The target is a bacterial stress-response A/B barrel domain-containing protein, or possibly one domain of it, and the binder is a nanobody.

Target sequence: MIHHLKLIHLKPGLPAQTVEEVMVESRIRILKIQDVLSLACGKKIPGKEETPHDLFLALEFENSLKRTAAFDHPLYQQFEAQVLKPNAQKIEVLEFEMDPGKDVRFS

Starting nanobody: EVQLVESGGGLVQPGGSLRLSCAASGFLSSRYVTAWFRQAPGKEREGVSGISSTSGSTYYADSVKGRFTISSDNAKNTVYLQMNSLRPEDTAVYYCARVVFPPVVSLRPSEYFYWGKGTLVTVSS

This is the structural model for those sequences.
């Protein structure tokens, strides 16, 4: 299983609600891409100046083939052009391999 | 929860007028483009007119310039299409569409993510 993490720093001067708008639009659009197993979004905790990122997107894929197919999908390319490009100043991408069923779930 | 609802379609004689409304609900963004598309039977969906929420910039297909006027009432979350001097070739299902964030108006259907169900306009003698 592949975890793909986008750490996003928004452009300066955008409306205050932009973080919430990007997260909502991400959920709506990314869930239409069949090779994406899951999406999680989160925003910076207020008052945490040590992190430059305003939000993150975390996508899960079954394997590298499905990840590549998802990012080549027209809906994903549209999402990048219409949601990320207008709002993001910088995006840091981190990818990790996971062993399903070995992790502890918080309740 | 996110909706675009068209209204105002109907039957009208050539040379007549209609006003279409597109009511939007459930959208969080104040930055969007709203556009009208139409599809006649057996034809591909084509762009008619569009308007930006931020700049107020408008765009019209050549076939409707001077006859159609797009406008918005942002307080009511409603976009209007005033159609004057209607012709039989204007007969189509008219769709309202929206895309969030882009500041530039486009008449390409592939650039729109949100769509209404359409309202029928028939121009006939």
């Amino acid at each position: 299983m592949i975890h793909h993490l986008k750490l996003i720093h928004l452009k300066p001067g955008l409306p205050a609600q932009t973080v919430e708008e990007v997260m909502v639009e991400s959920r709506i659009r990314i869930l239409k891409i069949q090779d994406v197993l899951s999406l999680a979004c989160g925003k910076k905790i207020p008052g945490k100046e040590e992190t430059p990122h305003d939000l993150f997107l975390a996508l899960e894929f079954e394997n590298s083939l499905k990840r590549t197919a998802a990012f080549d999908h027209p809906l994903y390319q549209q999402f990048e052009a219409q949601v990320l490009k207008p709002n993001a100043q910088k995006i840091e991408v981190l990818e990790f391999e996971m062993d399903p069923g070995k992790d502890v779930r918080f309740s | 929860e996110v909706q675009l609802v068209e209204s105002g379609g109907g039957l009208v004689q050539p040379g007549g007028s209609l006003r279409l409304s597109c009511a939007a609900s459930g959208f969080l963004s104040s930055r969007y483009v709203t556009a009208w598309f139409r599809q006649a039977p057996g034809k591909e969906r084509e762009g008619v007119s569009g308007i930006s929420s931020t700049s107020g910039s408008t765009y019209y297909a050549d076939s409707v310039k001077g006859r159609f006027t797009i406008s918005s009432d942002n307080a009511k979350n409603t976009v209007y299409l005033q159609m004057n001097s209607l012709r039989p070739e204007d007969t189509a299902v008219y769709y309202c569409a929206r895309v969030v964030f882009p500041p530039v108006v486009s008449l390409r259907p592939s650039e729109y993510f949100y769509w209404g169900k359409g309202t029928l306009v028939t121009v006939s003698s």

The site spans two helical stretches of the target, Gln17 to Lys32 and Leu75 to Val83, plus the loop residues Leu14, Pro15, Pro86 and Asn87. Numbering runs sequentially along each chain, not by an antibody scheme. Each round makes one substitution in the parent, the best nanobody so far. All structures are computed, and each change in binding is a prediction about the modelled interface, not a measurement.

## Round 1: position 31

What happens when CDR1's arginine 31 is changed to tyrosine?

Result: The variant ranks worse and is dropped. Arg31 hydrogen-bonds to the target's Asn87, a link that may need its long, flexible side chain. The tyrosine variant cannot be placed reliably, so its contacts are unknown.

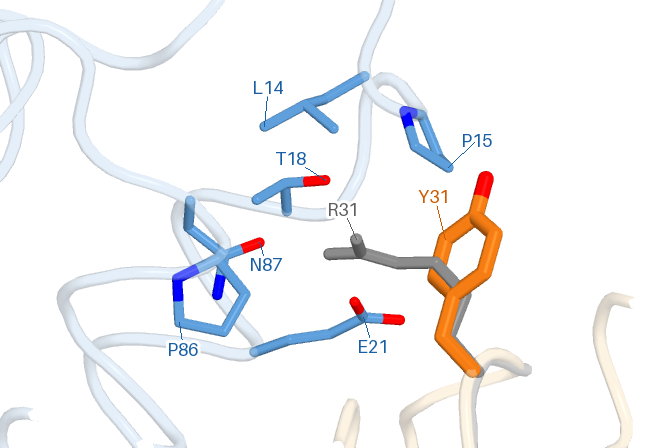
Arginine 31 to tyrosine, overlaid on the parent's pose near target Pro15 and Asn87, with the old side chain gray, the new one orange and target residues blue. In every panel, a dashed line is a polar contact in that particular model; the text follows the consensus of the predictions, so the two can differ.

## Round 2: position 114

How does tyrosine 114 to tryptophan, in CDR3, fare?

Result: Predicted affinity falls, and the parent stays. Tyr114 lies against the target's Glu25 and hydrogen-bonds to it. Tryptophan lacks the hydroxyl, which may matter, but the variant's pose is too uncertain to tell.

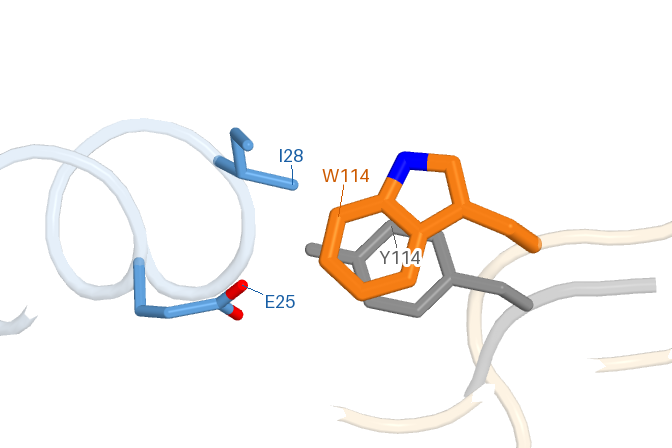
Tyrosine 114 to tryptophan, with target Glu25 and Ile28.

## Round 3: position 27

What does phenylalanine 27 to tyrosine do in CDR1?

Result: The variant is predicted to bind more tightly and becomes the parent. Phe27 has no consistent contact, whereas Tyr27 rests on the target's Val24, which the nanobody's Leu28 leaves. The nanobody also gains hydrogen bonds from Ser29 and the Ser30 backbone to target Glu21, and Glu1 meets target Ile28. The hydroxyl seems to help CDR1 settle differently against the helix.

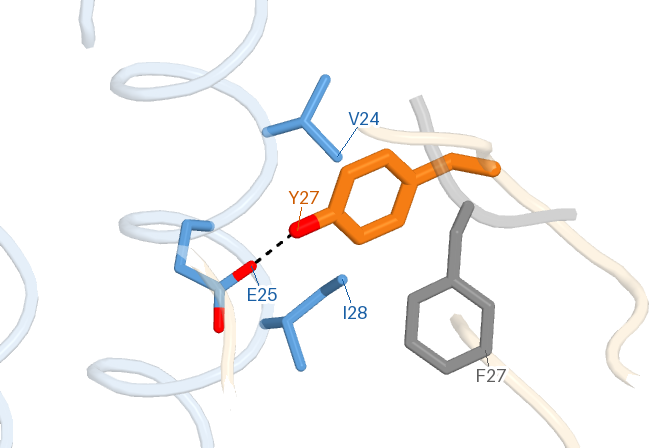
Phenylalanine 27 to tyrosine, with target Val24, Glu25 and Ile28.

## Round 4: position 101

What follows from phenylalanine 101 to tryptophan in CDR3?

Result: The modelled interaction gets much weaker, so Phe101 stays. Its ring sits among the target's Glu21, Val22, Glu25, Val83, Pro86 and Asn87, bridging both helices and a loop. Tryptophan may be too bulky here, though the variant yields no dependable pose.

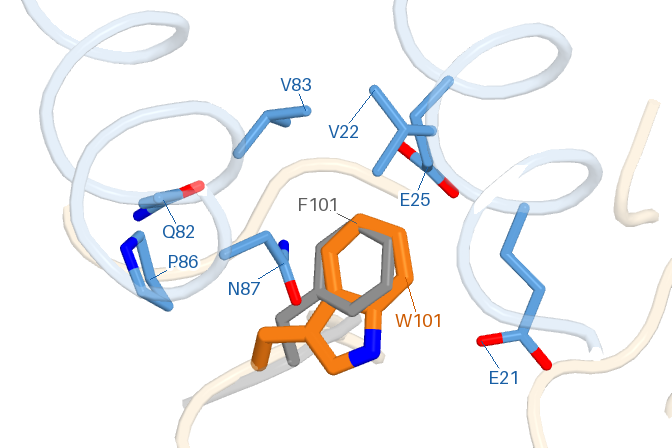
Phenylalanine 101 to tryptophan, with target Val22, Val83 and Pro86 among its neighbours.

## Round 5: position 102

What about proline 102 to isoleucine, also in CDR3?

Result: Predicted affinity rises, and Ile102 is carried forward. Pro102 makes no lasting contact, while isoleucine reaches the target's Gln82. Added packing, or a backbone freed from proline's ring, apparently outweighs two losses: the nanobody's Ser30 stops hydrogen-bonding to target Glu21, and its Tyr114 leaves target Ile28.

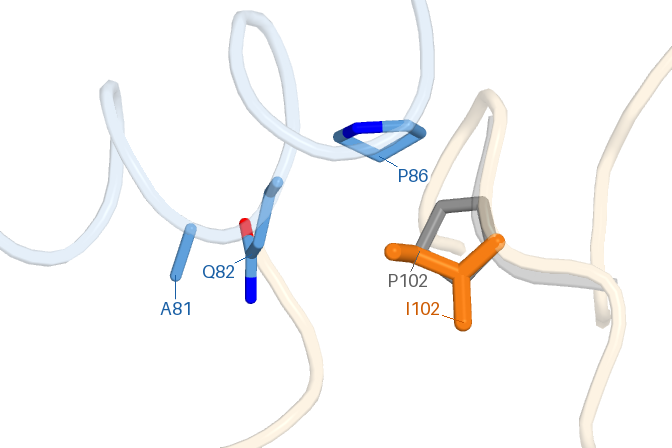
Proline 102 to isoleucine, with target Ala81, Gln82 and Pro86.

## Round 6: position 113

How does the design respond to phenylalanine 113 to valine in CDR3?

Result: It is predicted to bind more weakly, and valine is discarded. Phe113 covers the target's Ile28, Arg29 and Lys32, but valine, probably too short, touches only Arg29. The nanobody's Tyr114 picks up Ile28, while its Val99 loses target Gln82.

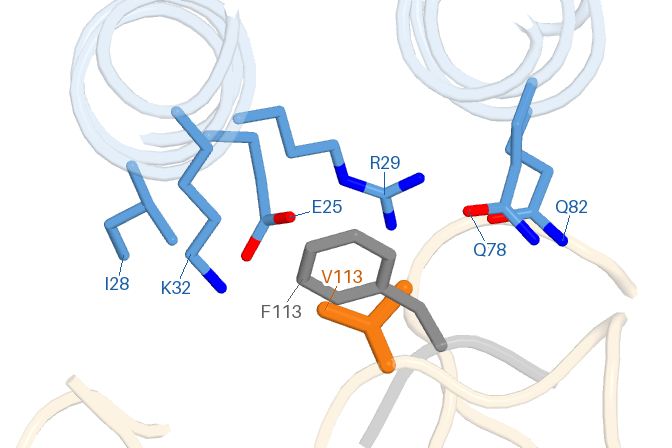
Phenylalanine 113 to valine, with target Ile28, Arg29 and Lys32.

## Round 7: position 110

What is the effect of serine 110 to aspartate in CDR3?

Result: The variant ranks about the same, and Ser110 remains. Both residues only graze the target's Gln78 and Gln82, so the new charge probably has little to act on.

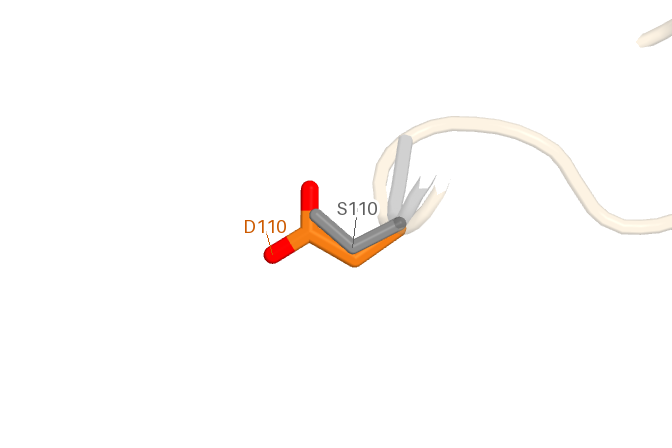
Serine 110 to aspartate, with no target residue close enough to draw.

## Round 8: position 113

Where does phenylalanine 113 to tyrosine lead?

Result: Predicted affinity is essentially unchanged, so the parent stands. Tyr113 keeps the target's Arg29, trades Ile28 for Gln78 and hydrogen-bonds to Lys32. Elsewhere, the nanobody's Ser30 backbone bonds to target Glu21, and its Ile102 loses target Gln82. Gains and losses appear to cancel.

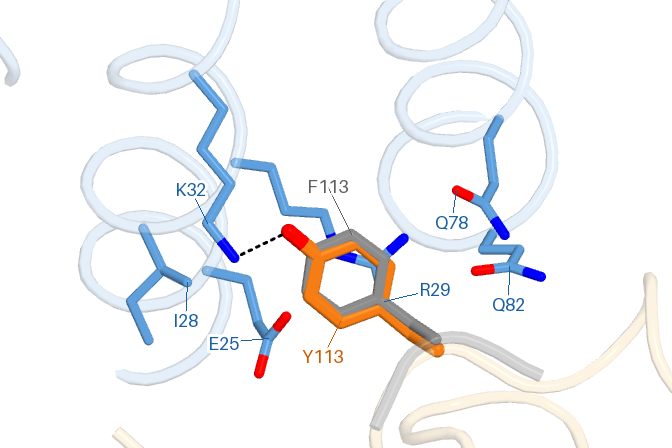
Phenylalanine 113 to tyrosine, with target Ile28, Arg29, Lys32 and Gln78.

## Round 9: position 114

What comes of tyrosine 114 to phenylalanine?

Result: Predicted affinity falls sharply, and Tyr114 is retained. Phenylalanine still lies against the target's Glu25 and adds Ile28, but the hydrogen bond to Glu25 is gone. Since only the hydroxyl is removed, that bond likely matters more than the extra packing.

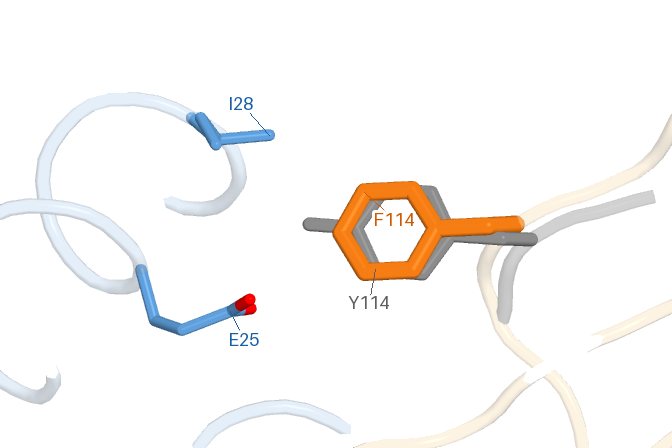
Tyrosine 114 to phenylalanine, with target Glu25 and Ile28.

## Round 10: position 101

How does phenylalanine 101 to tyrosine turn out?

Result: The variant ranks far worse and is set aside. No trustworthy pose emerges to compare with the parent's. The pocket around the target's Val22, Val83 and Pro86 may accommodate a hydroxyl poorly.

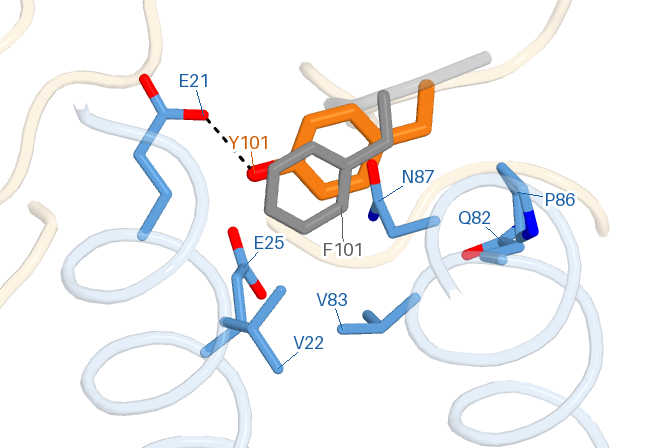
Phenylalanine 101 to tyrosine, with target Glu21, Val22, Val83 and Pro86.

## Round 11: position 113

What does phenylalanine 113 to asparagine bring?

Result: The modelled interaction weakens, leaving the parent in place. Asn113 holds the target's Arg29 but loses Ile28 and Lys32, suggesting that a small amide cannot replace the ring's broad face. The nanobody's Tyr27 gains target Glu25, and its Val99 loses target Gln82.

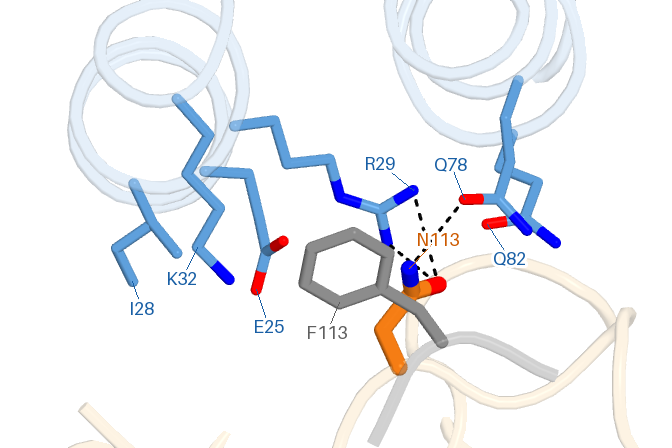
Phenylalanine 113 to asparagine, with target Ile28, Arg29 and Lys32.

## Round 12: position 113

And phenylalanine 113 to glutamine?

Result: This variant is predicted to bind far more weakly and is not kept. Again only the target's Arg29 remains in contact, and the nanobody's Val99 leaves target Gln82. The missing ring is a plausible cause, but the contacts do not explain why glutamine costs more than asparagine.

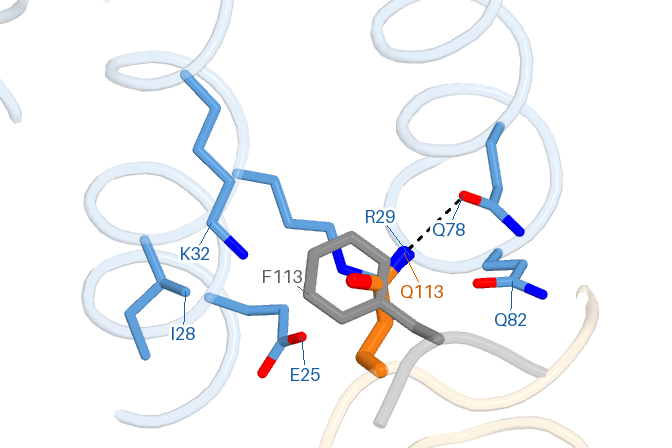
Phenylalanine 113 to glutamine, with target Ile28, Arg29 and Lys32.

## Round 13: position 101

What does phenylalanine 101 to tryptophan do now that the parent carries Ile102?

Result: Predicted affinity again falls steeply, and Phe101 stays. This time tryptophan is modelled touching the same target residues as phenylalanine. The nanobody's Ser30 gains hydrogen bonds to target Gln17 and Glu21, while its Glu1 leaves target Ile28. These contacts do not account for the drop, though the larger ring may fit with strain.

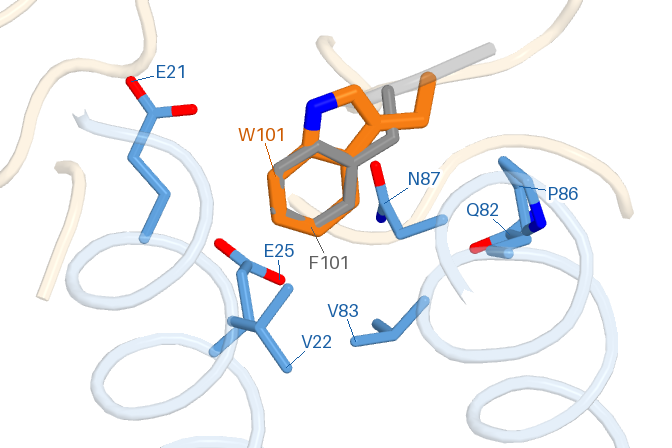
Phenylalanine 101 to tryptophan, with target Glu21, Glu25, Val83 and Pro86.

## Round 14: position 100

What happens with valine 100 to histidine in CDR3?

Result: The modelled interaction gets stronger, making this the new parent. Val100 merely leans on the target's Glu25, whereas histidine also hydrogen-bonds to it. A donor plausibly suits this carboxylate better than a hydrocarbon does. The nanobody's Glu1 loses target Ile28, and its Phe101 loses target Val22.

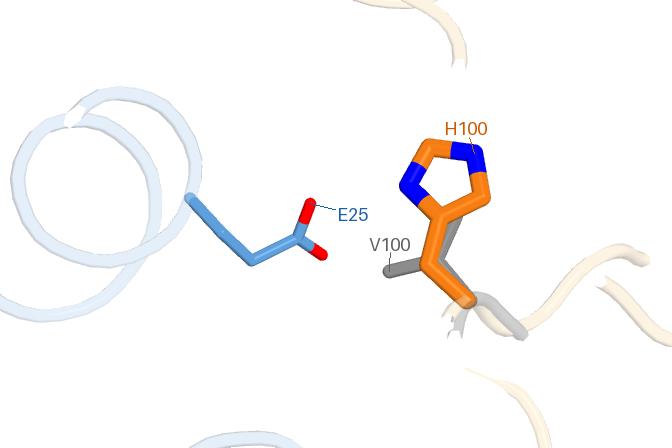
Valine 100 to histidine, with target Glu25.

## Round 15: position 111

How does glutamate 111 to histidine in CDR3 compare?

Result: It ranks worse, so Glu111 is kept. Both residues hydrogen-bond to the target's Gln82 through their backbone, and the contacts leave the decline unexplained. Glutamate's charge may help at longer range or support the loop's shape.

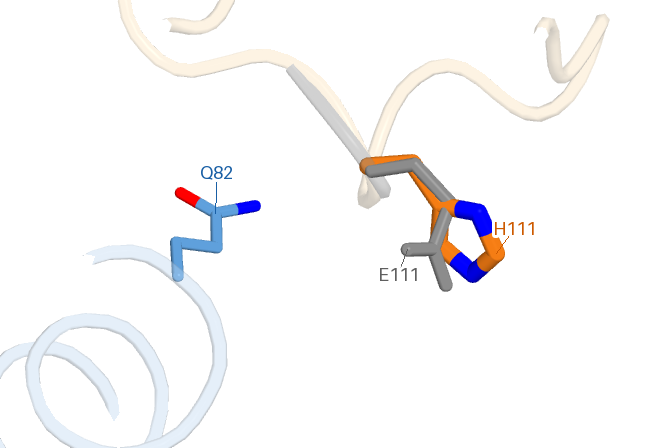
Glutamate 111 to histidine, with target Gln82.

## Round 16: position 101

What does phenylalanine 101 to tyrosine do with His100 next door?

Result: The variant is predicted to bind more weakly and is passed over. Tyr101 keeps the ring's contacts and adds hydrogen bonds to the target's Glu25 and the backbone of its Glu21. Those bonds may not repay the cost of crowding a hydroxyl into the pocket and stripping it of water.

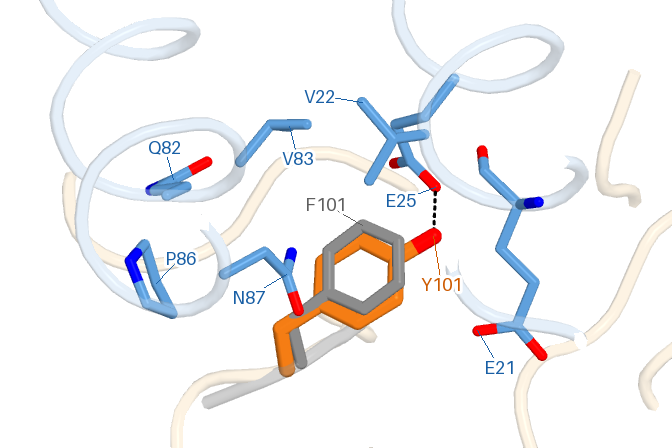
Phenylalanine 101 to tyrosine, with target Glu21, Glu25, Val83 and Pro86.

## Round 17: position 27

What follows from tyrosine 27 to phenylalanine, restoring the starting residue?

Result: Predicted affinity falls, and Tyr27 stays. Tyrosine now lies along the target's Glu20, Glu21 and Val24, and phenylalanine loses Glu20. The nanobody regains a Ser30 backbone bond to target Glu21 and Phe101's contact with target Val22, evidently without making up the difference. A polar tip seems to suit this acidic edge.

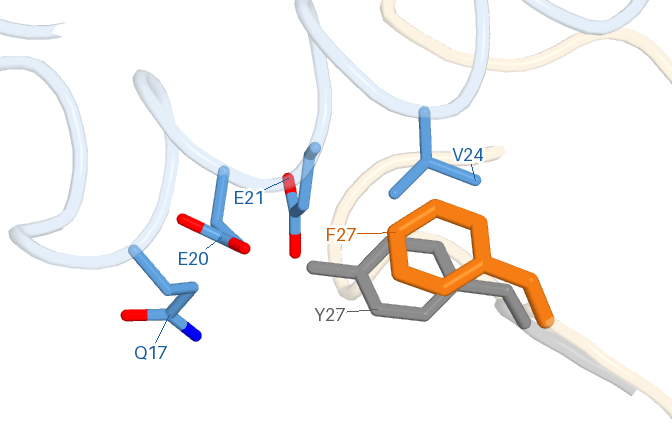
Tyrosine 27 to phenylalanine, with target Glu20, Glu21 and Val24.

## The best design

The round 14 design is best overall, combining phenylalanine 27 to tyrosine, proline 102 to isoleucine and valine 100 to histidine. It ranks far better than the start, with a confidently predicted interface.

Final nanobody: EVQLVESGGGLVQPGGSLRLSCAASGYLSSRYVTAWFRQAPGKEREGVSGISSTSGSTYYADSVKGRFTISSDNAKNTVYLQMNSLRPEDTAVYYCARVHFIPVVSLRPSEYFYWGKGTLVTVSS

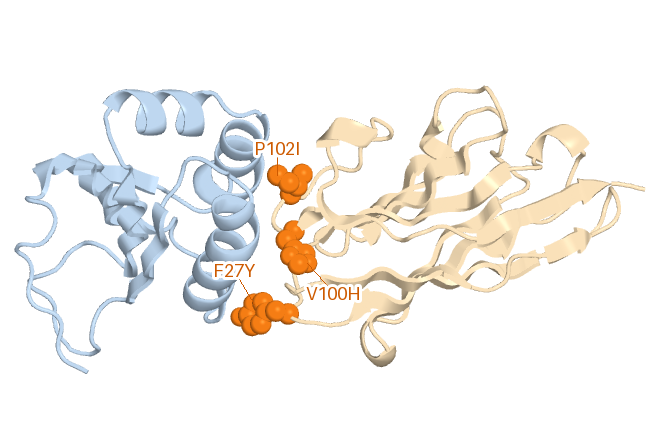
The final complex, with the target pale blue, the nanobody pale orange and the side chains that differ from the start as orange spheres.

## What this target wants

The predictions favor hydrogen-bond donors around the target's Glu25, supplied by the nanobody's His100 and Tyr114, and a plain phenylalanine at binder position 101, between the helices. Position 113 does best with an aromatic ring, phenylalanine or tyrosine, against target Arg29 and Lys32. Tyrosine at 27 suits the target's Glu20, Glu21 and Val24, and isoleucine at 102 adds packing on its Gln82. Binder Arg31 and Glu111 are worth keeping, while position 110 tolerates serine or aspartate.

The predictions argue against enlarging the ring at 101 or giving it a hydroxyl, removing the hydroxyl at 27 or 114, and putting valine or an amide at 113. Extra hydrogen bonds alone do not guarantee tighter predicted binding.